Target, the IrrE N-terminal-like domain-containing protein: MKVNILGTEYTVEEHKISEDEIMKKRQLAGYHSEESHKIVYADMSETDYIDLESDAERDTYRKQTIRHEIVHAFLSESGLSASSSEIDAWAKNEEMVDWIAIQLPKIIEACKTVGAL

Starting minibinder: SILERLERQFRTLLEYARGLLETPEEIDIVKSAFRAIAFKRIKDPEERRRINEMQDRAVREILQ

Predicted starting complex, target first:
């Protein structure tokens, strides 16, 4: 799957945990790779460390994982993740609210594009 | 306090976004985005738990 995040094309890929060194080492259900423009989520049928009892629960958790990684990709692509302004200025939250309000429709659309809603 | 300021601003965000948020999944995006930013500063597990609880309360009061 492919999705545009603030002008950068990302791939959204399912990986088996047993075949992904990052997921296996860190026991992650997903991650975002800024350098490779990649969002990776786990094959939820491989849940050695995730106790999911049904296909519905696996599907819900998969979509939630993808949404979380898309949010992180937006933070990365907007430059916010690299910013030191998270200190007191972000604690005042006016800039945080504005950023979220501007990006939210785009984040929702990105999630729709890859079926994570 | 910082937690009181965060609550006020999350509630403001929900009011601005209310017409856009139709499903629990869309609401989860807003909650997650707010936390992804707030948790860059807030590291204490108990304060993080209080932020989570505040968000759930605010969603119930404003969107339901």
């Amino acid at each position: 799957m492919k999705v545009n995040i603030l002008g950068t094309e990302y791939t959204v890929e399912e990986h088996k945990i047993s075949e992904d060194e990052i997921m296996k080492k860190r026991q992650l259900a997903g991650y975002h790779s800024e350098e490779s423009h990649k969002i990776v989520y786990a094959d939820m049928s491989e849940t050695d460390y995730i106790d999911l009892e049904s296909d519905a629960e696996r599907d819900t958790y998969r979509k939630q994982t993808i949404r979380h990684e898309i949010v992180h990709a937006f933070l990365s692509e907007s430059g916010l993740s690299a910013s030191s302004s998270e200190i007191d200025a972000w604690a005042k939250n006016e800039e945080m609210v504005d950023w979220i309000a501007i990006q939210l429709p785009k984040i929702i659309e990105a999630c729709k594009t890859v079926g994570a809603l | 306090s910082i937690l009181e300021r965060l609550e006020r601003q999350f509630r403001t965000l929900l009011e601005y976004a209310r017409g856009l948020l139709e499903t629990p999944e869309e609401i989860d995006i807003v909650k997650s985005a707010f936390r992804a930013i707030a948790f860059k500063r807030i590291k204490d597990p108990e304060e993080r738990r209080r932020i989570n609880e505040m968000q759930d309360r605010a969603v119930r009061e404003i969107l339901q």

All structures and all effects on binding described here were computed predictions, not measurements.

## Mutant 1: E25Y

Binder E25, on helix 2, lay against target R67 and L117. With E25Y, the predicted affinity for the target stayed about where it was, and the starting sequence remained the working design. The tyrosine kept L117 but lost R67, and the binder shifted, gaining some contacts and shedding others along helices 1 and 2. These changes may have offset one another.

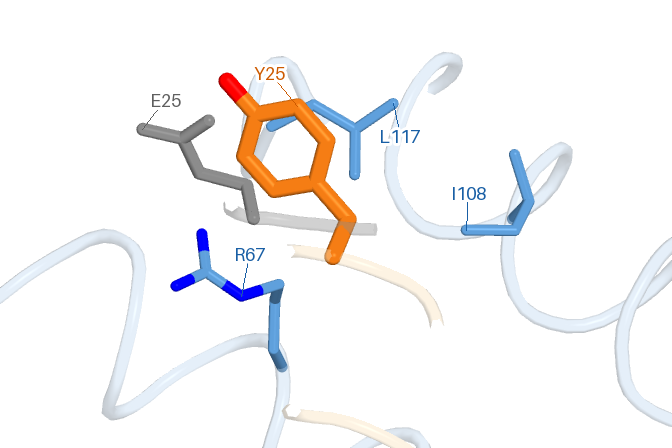
Binder edit E25Y beside target R67, I108 and L117, with the old side chain in gray, the new one in orange and target residues in blue. Throughout, dashed lines are the polar contacts of just the one model drawn; the text follows the consensus of the predictions, so the two can differ.

## Mutant 2: Q9L+I29P

Binder Q9, on helix 1, hydrogen-bonded to target N93 and touched V97, while binder I29, on helix 2, sat among target R67, L104, I107, I108 and C111. Variant Q9L+I29P showed a large loss in predicted affinity and was dropped. The binder could no longer be placed reliably on the target. Proline probably distorted helix 2, and leucine could not supply the side-chain hydrogen bond, but neither edit was tested alone.

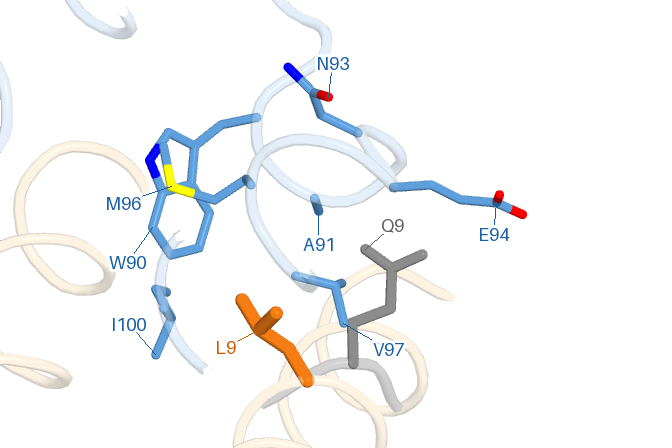
Binder edit Q9L with nearby target residues, including N93, M96 and V97.

## Mutant 3: L20M

Binder L20, on helix 1, rested against target L104 and P105. The L20M variant was predicted to associate about as readily as the working design and was not kept. Methionine met the same residues, although binder I29 lost touch with target L104. One nonpolar side chain apparently served as well as the other.

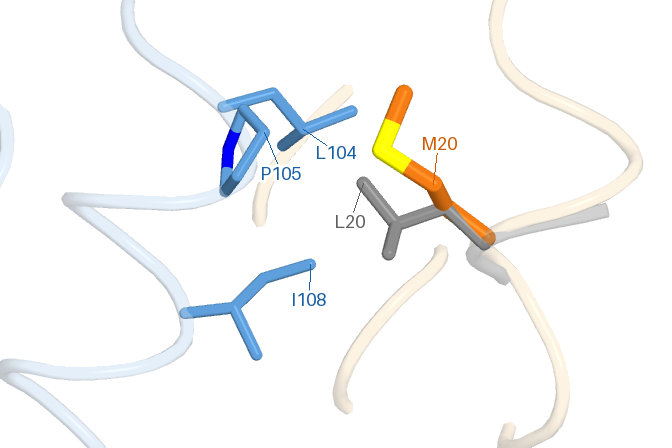
Binder edit L20M with target L104, P105 and I108.

## Mutant 4: A17T

Binder A17, on helix 1, only grazed target L104. With A17T, the predicted affinity rose, and the edit entered the working design. Threonine made fuller contact with L104 and also reached A101 on the same target helix. Its branched side chain probably filled space that the methyl group of alanine had left open.

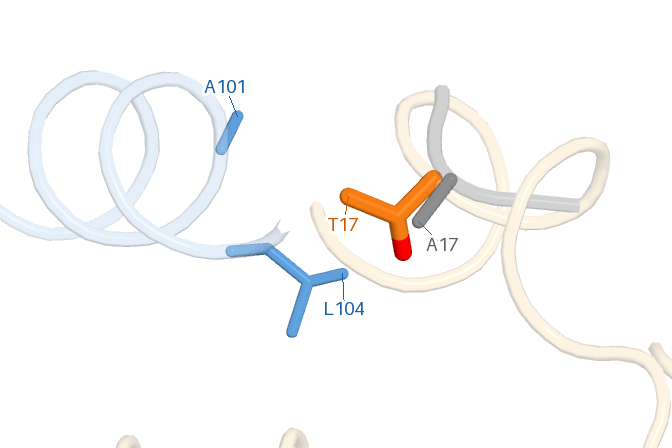
Binder edit A17T with target A101 and L104.

## Mutant 5: A36H

Binder A36, on helix 2, lay just within reach of target V71, H72 and L75. Variant A36H, modelled against the target, showed a loss in affinity and was dropped. Histidine pressed against these residues and hydrogen-bonded to H72, so the added contacts alone did not explain the loss. A rigid, polar ring may have been costly to bury beside valine and leucine.

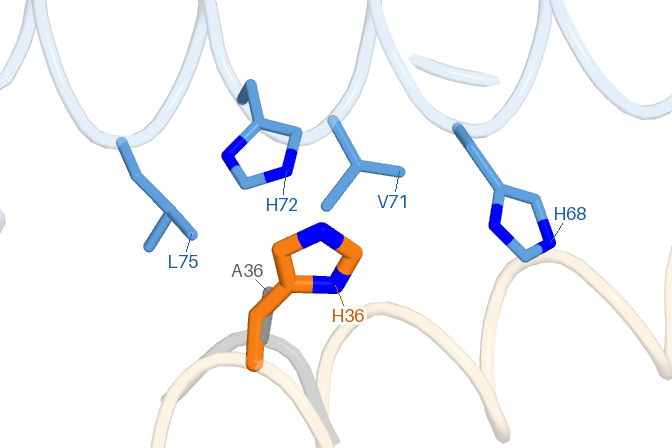
Binder edit A36H with target H68, V71, H72 and L75.

## Mutant 6: Y16W

Binder Y16, on helix 1, leaned on target V97. The Y16W variant was predicted to bind about as readily as the working design, so tyrosine stayed. Tryptophan also contacted V97 and found no further partner, suggesting that extra aromatic surface had little to offer here.

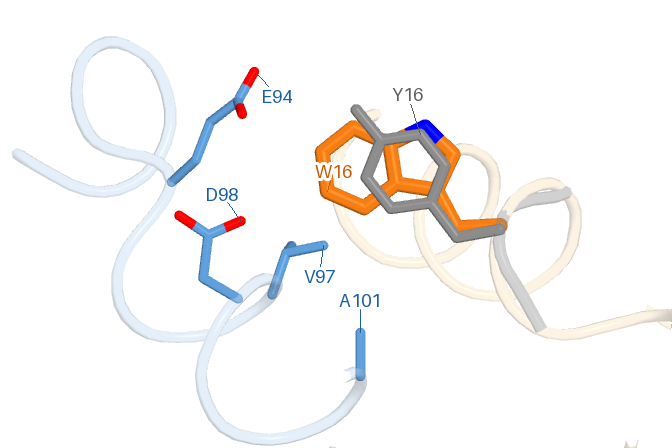
Binder edit Y16W with target E94, V97, D98 and A101.

## Mutant 7: S32T

In the working design, binder S32, on helix 2, made only glancing contact with target H68 and V71. With S32T, the computed affinity rose, and the edit was carried forward alongside A17T. Threonine settled against V71, while elsewhere binder R5 gained contact with target K92, and binder K40 with target I87. The added methyl group probably suited the nonpolar valine, though the distant contacts may also have contributed.

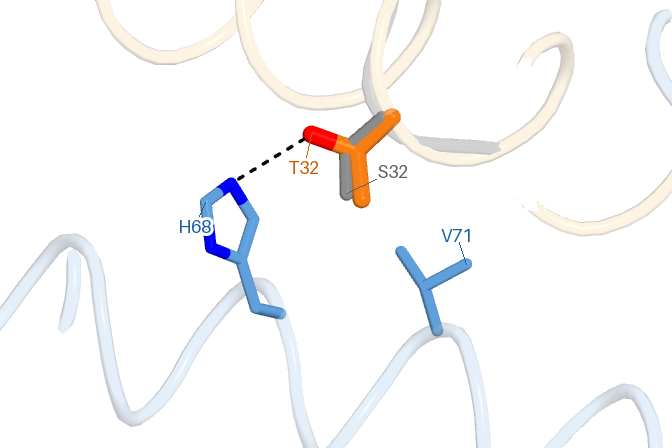
Binder edit S32T with target H68 and V71.

## Mutant 8: R5Y+L20E

On helix 1, binder R5 touched target K92, and binder L20 touched target L104 and P105. Variant R5Y+L20E showed essentially no change in predicted affinity, and neither edit was kept. Tyrosine stayed against target K92 and hydrogen-bonded to the backbone of K92 and N93, and binder I2 also reached K92. Glutamate merely brushed target L104, P105 and I108. A gain at position 5 may have cancelled a loss at position 20, or both edits may have mattered little.

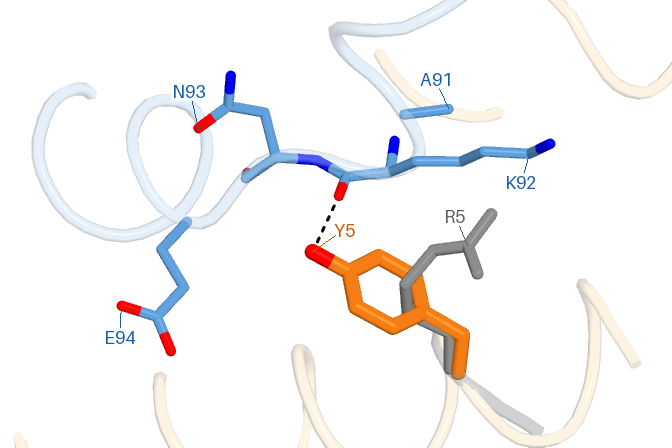
Binder edit R5Y with target A91, K92, N93 and E94.

## Mutant 9: Y16R

Binder Y16 still lay against target V97. The Y16R variant was predicted to associate more readily than the working design and replaced it. Arginine preserved the V97 contact and added a salt bridge to target D98. Since tryptophan had made no clear difference, the gain probably came from the positive charge, carried on a chain whose nonpolar stem could still cover the valine.

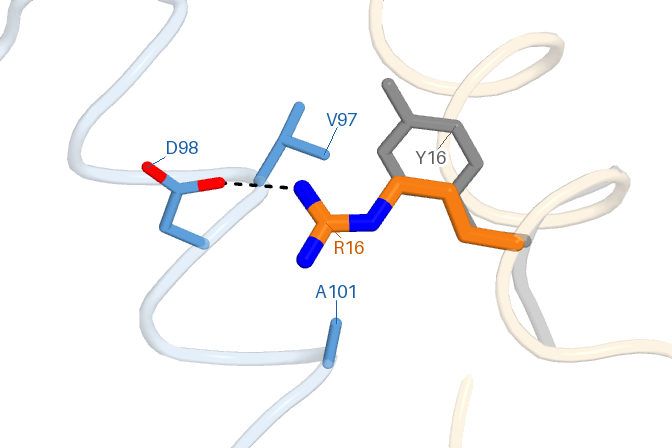
Binder edit Y16R with target V97, D98 and A101.

## Mutant 10: I37L

Binder I37, on helix 2, nestled among target L75, M96, W99 and I100. With I37L, the predicted affinity held roughly steady, and isoleucine was retained. Leucine exchanged target W99 for W90 and kept the other partners. This hydrophobic pocket seemed to accept either branching pattern in a side chain of this size.

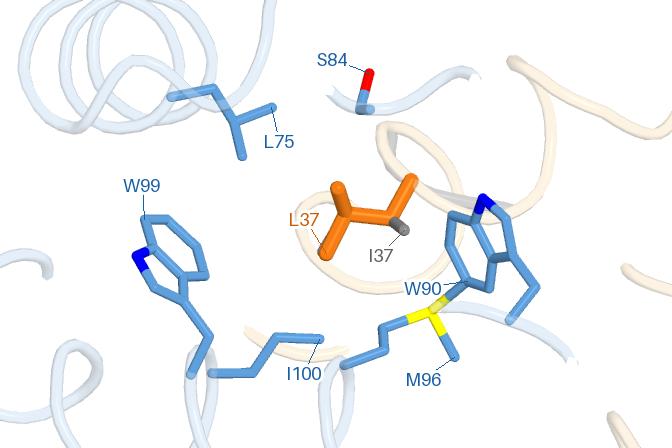
Binder edit I37L with target residues including L75, W90, M96, W99 and I100.

## Mutant 11: R41F

Binder R41, on helix 2, formed a salt bridge with target D88 and touched A91. Variant R41F, modelled against the target, showed no clear change in affinity and was set aside. Phenylalanine kept only the A91 contact. The salt bridge may have been worth little, as is common for ion pairs exposed to water, or the ring may have compensated for it.

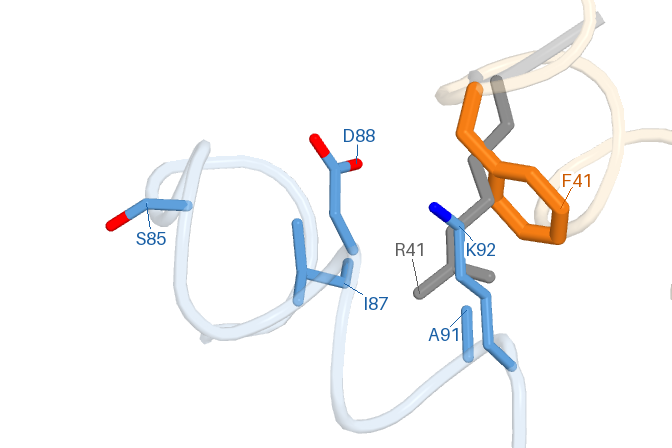
Binder edit R41F with target S85, I87, D88, A91 and K92.

## Mutant 12: A36M

Binder A36 remained in marginal contact with target V71, H72 and L75. The A36M variant was predicted to bind about as readily as the working design, and alanine stayed. Methionine engaged these residues and target H68 without evident benefit. Its tolerance suggested that the earlier loss with histidine reflected shape or polarity more than size.

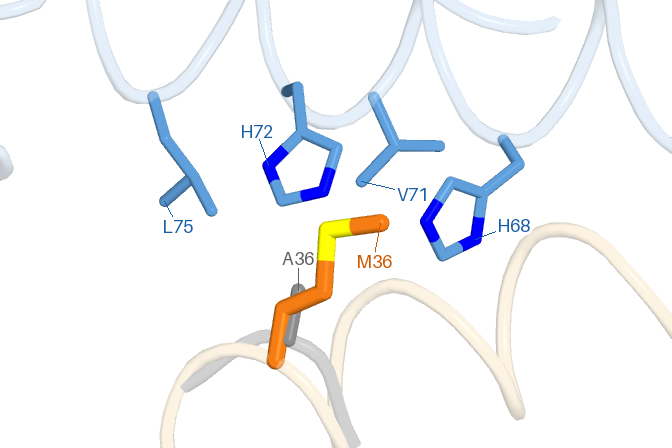
Binder edit A36M with target H68, V71, H72 and L75.

## Mutant 13: E26A

Binder E26, on helix 2, lay alongside target I108. With E26A, the computed affinity stayed about where it was, and the edit was not adopted. Alanine scarcely reached I108, so the contact between a charged side chain and this nonpolar residue had probably contributed little.

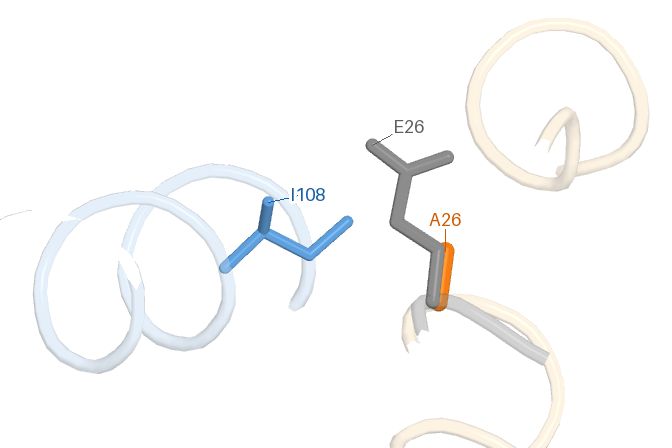
Binder edit E26A with target I108.

## Mutant 14: R5Q+Q9N

On helix 1 of the working design, binder R5 now had no consistent partner, and binder Q9 touched target M96 and V97. Variant R5Q+Q9N showed a gain in predicted affinity, and both edits were carried forward. Binder Q5 met target K92, while binder N9 kept target V97 and hydrogen-bonded to the backbone of A91 and the loop residue N93. Binder L6 also gained contact with target M96. The shorter amide at position 9 may have seated the helix more closely, but the effects of the two edits could not be separated.

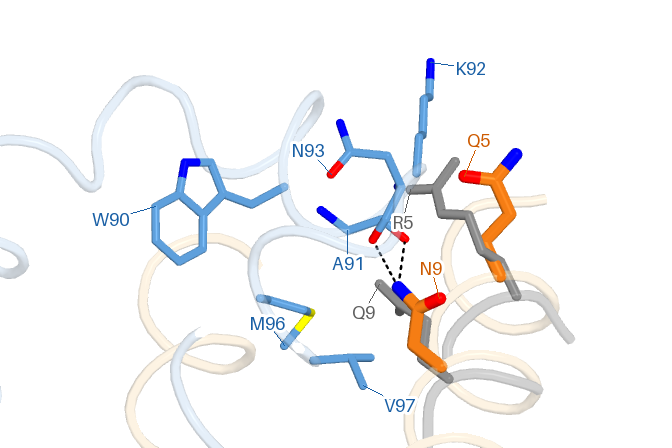
Binder edits R5Q+Q9N with target W90, A91, K92, N93, M96 and V97.

## Mutant 15: I2Y

Binder I2, at the start of helix 1, touched target A91. The I2Y variant was predicted to associate about as readily as the working design and was not kept. Tyrosine instead hydrogen-bonded to target D88 and lay against K92, while binder L6 lost target M96. The exchange appeared to be roughly even.

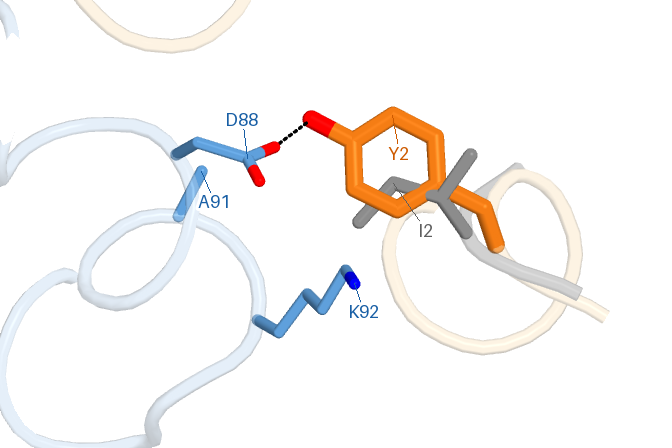
Binder edit I2Y with target D88, A91 and K92.

## Mutant 16: V30I+A33L

On helix 2, binder V30 contacted target L104, and binder A33 contacted target I100. With V30I+A33L, the predicted affinity fell, and both edits were dropped. Isoleucine kept L104, and leucine reached target V71, L75, W99, I100 and I107, but binder L6 lost target M96 and binder F34 lost target I100. Added bulk may have wedged the surfaces apart. A33L was the larger change, although neither edit was tested alone.

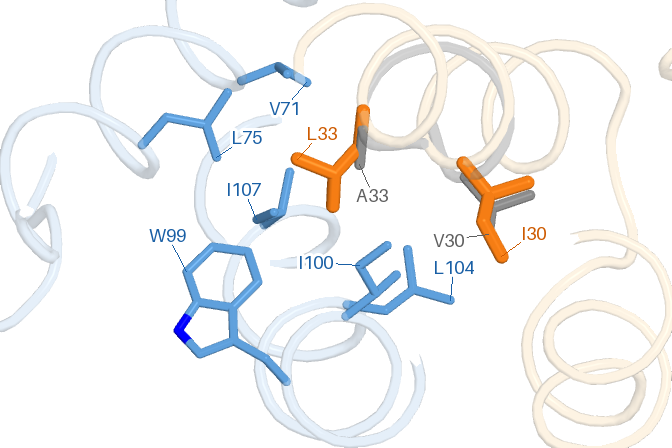
Binder edits V30I+A33L with target V71, L75, W99, I100, L104 and I107.

## The final design and the target's preferences

The best design was mutant 14, which carried R5Q+Q9N+Y16R+A17T+S32T. It was predicted to bind far better than the starting sequence, and its interface was modelled with confidence.

Final sequence: SILEQLERNFRTLLERTRGLLETPEEIDIVKTAFRAIAFKRIKDPEERRRINEMQDRAVREILQ

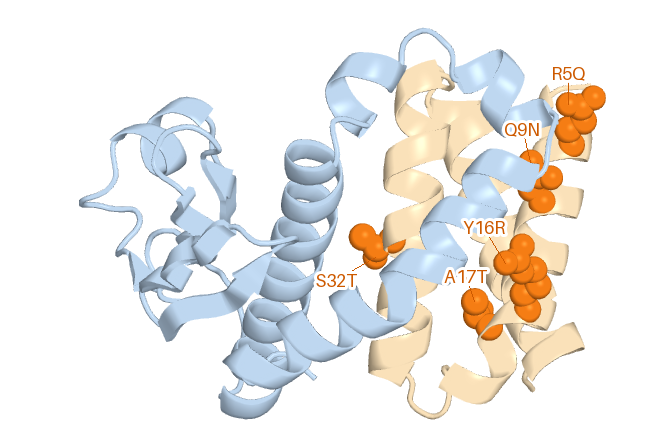
The whole final complex, with the target in pale blue, the binder in pale orange and the side chains changed by R5Q+Q9N+Y16R+A17T+S32T as orange spheres.

The predictions favored a binder that laid two helices over the target's hydrophobic helical surface. Binder I29 sat against target L104, I107, I108 and C111, and binder I37, replaceable by leucine, occupied the pocket formed by target L75, W90, M96, W99 and I100. Binder L13, V30, A33 and F34 completed this nonpolar core, and binder D28 paired with target R67. These roles were inferred mostly from contacts, as L13, D28 and F34 were never edited.

Around the core, the predictions favored small, branched threonines at binder positions 17 and 32, the first facing target A101 and L104 and the second facing V71. They also favored arginine at position 16, opposite target D98, and the binder pair Q5 and N9 beside target A91 to N93. The substitutions tried singly at binder positions 2, 20, 25, 26 and 41 made little difference.

The predictions argued against histidine at position 36, added bulk at positions 30 and 33 together, and proline at position 29 combined with leucine at position 9. Extra contacts or hydrogen bonds did not reliably raise predicted affinity, and no newly introduced aromatic side chain yielded a better design. Modest filling of gaps and well-placed polar groups fared best.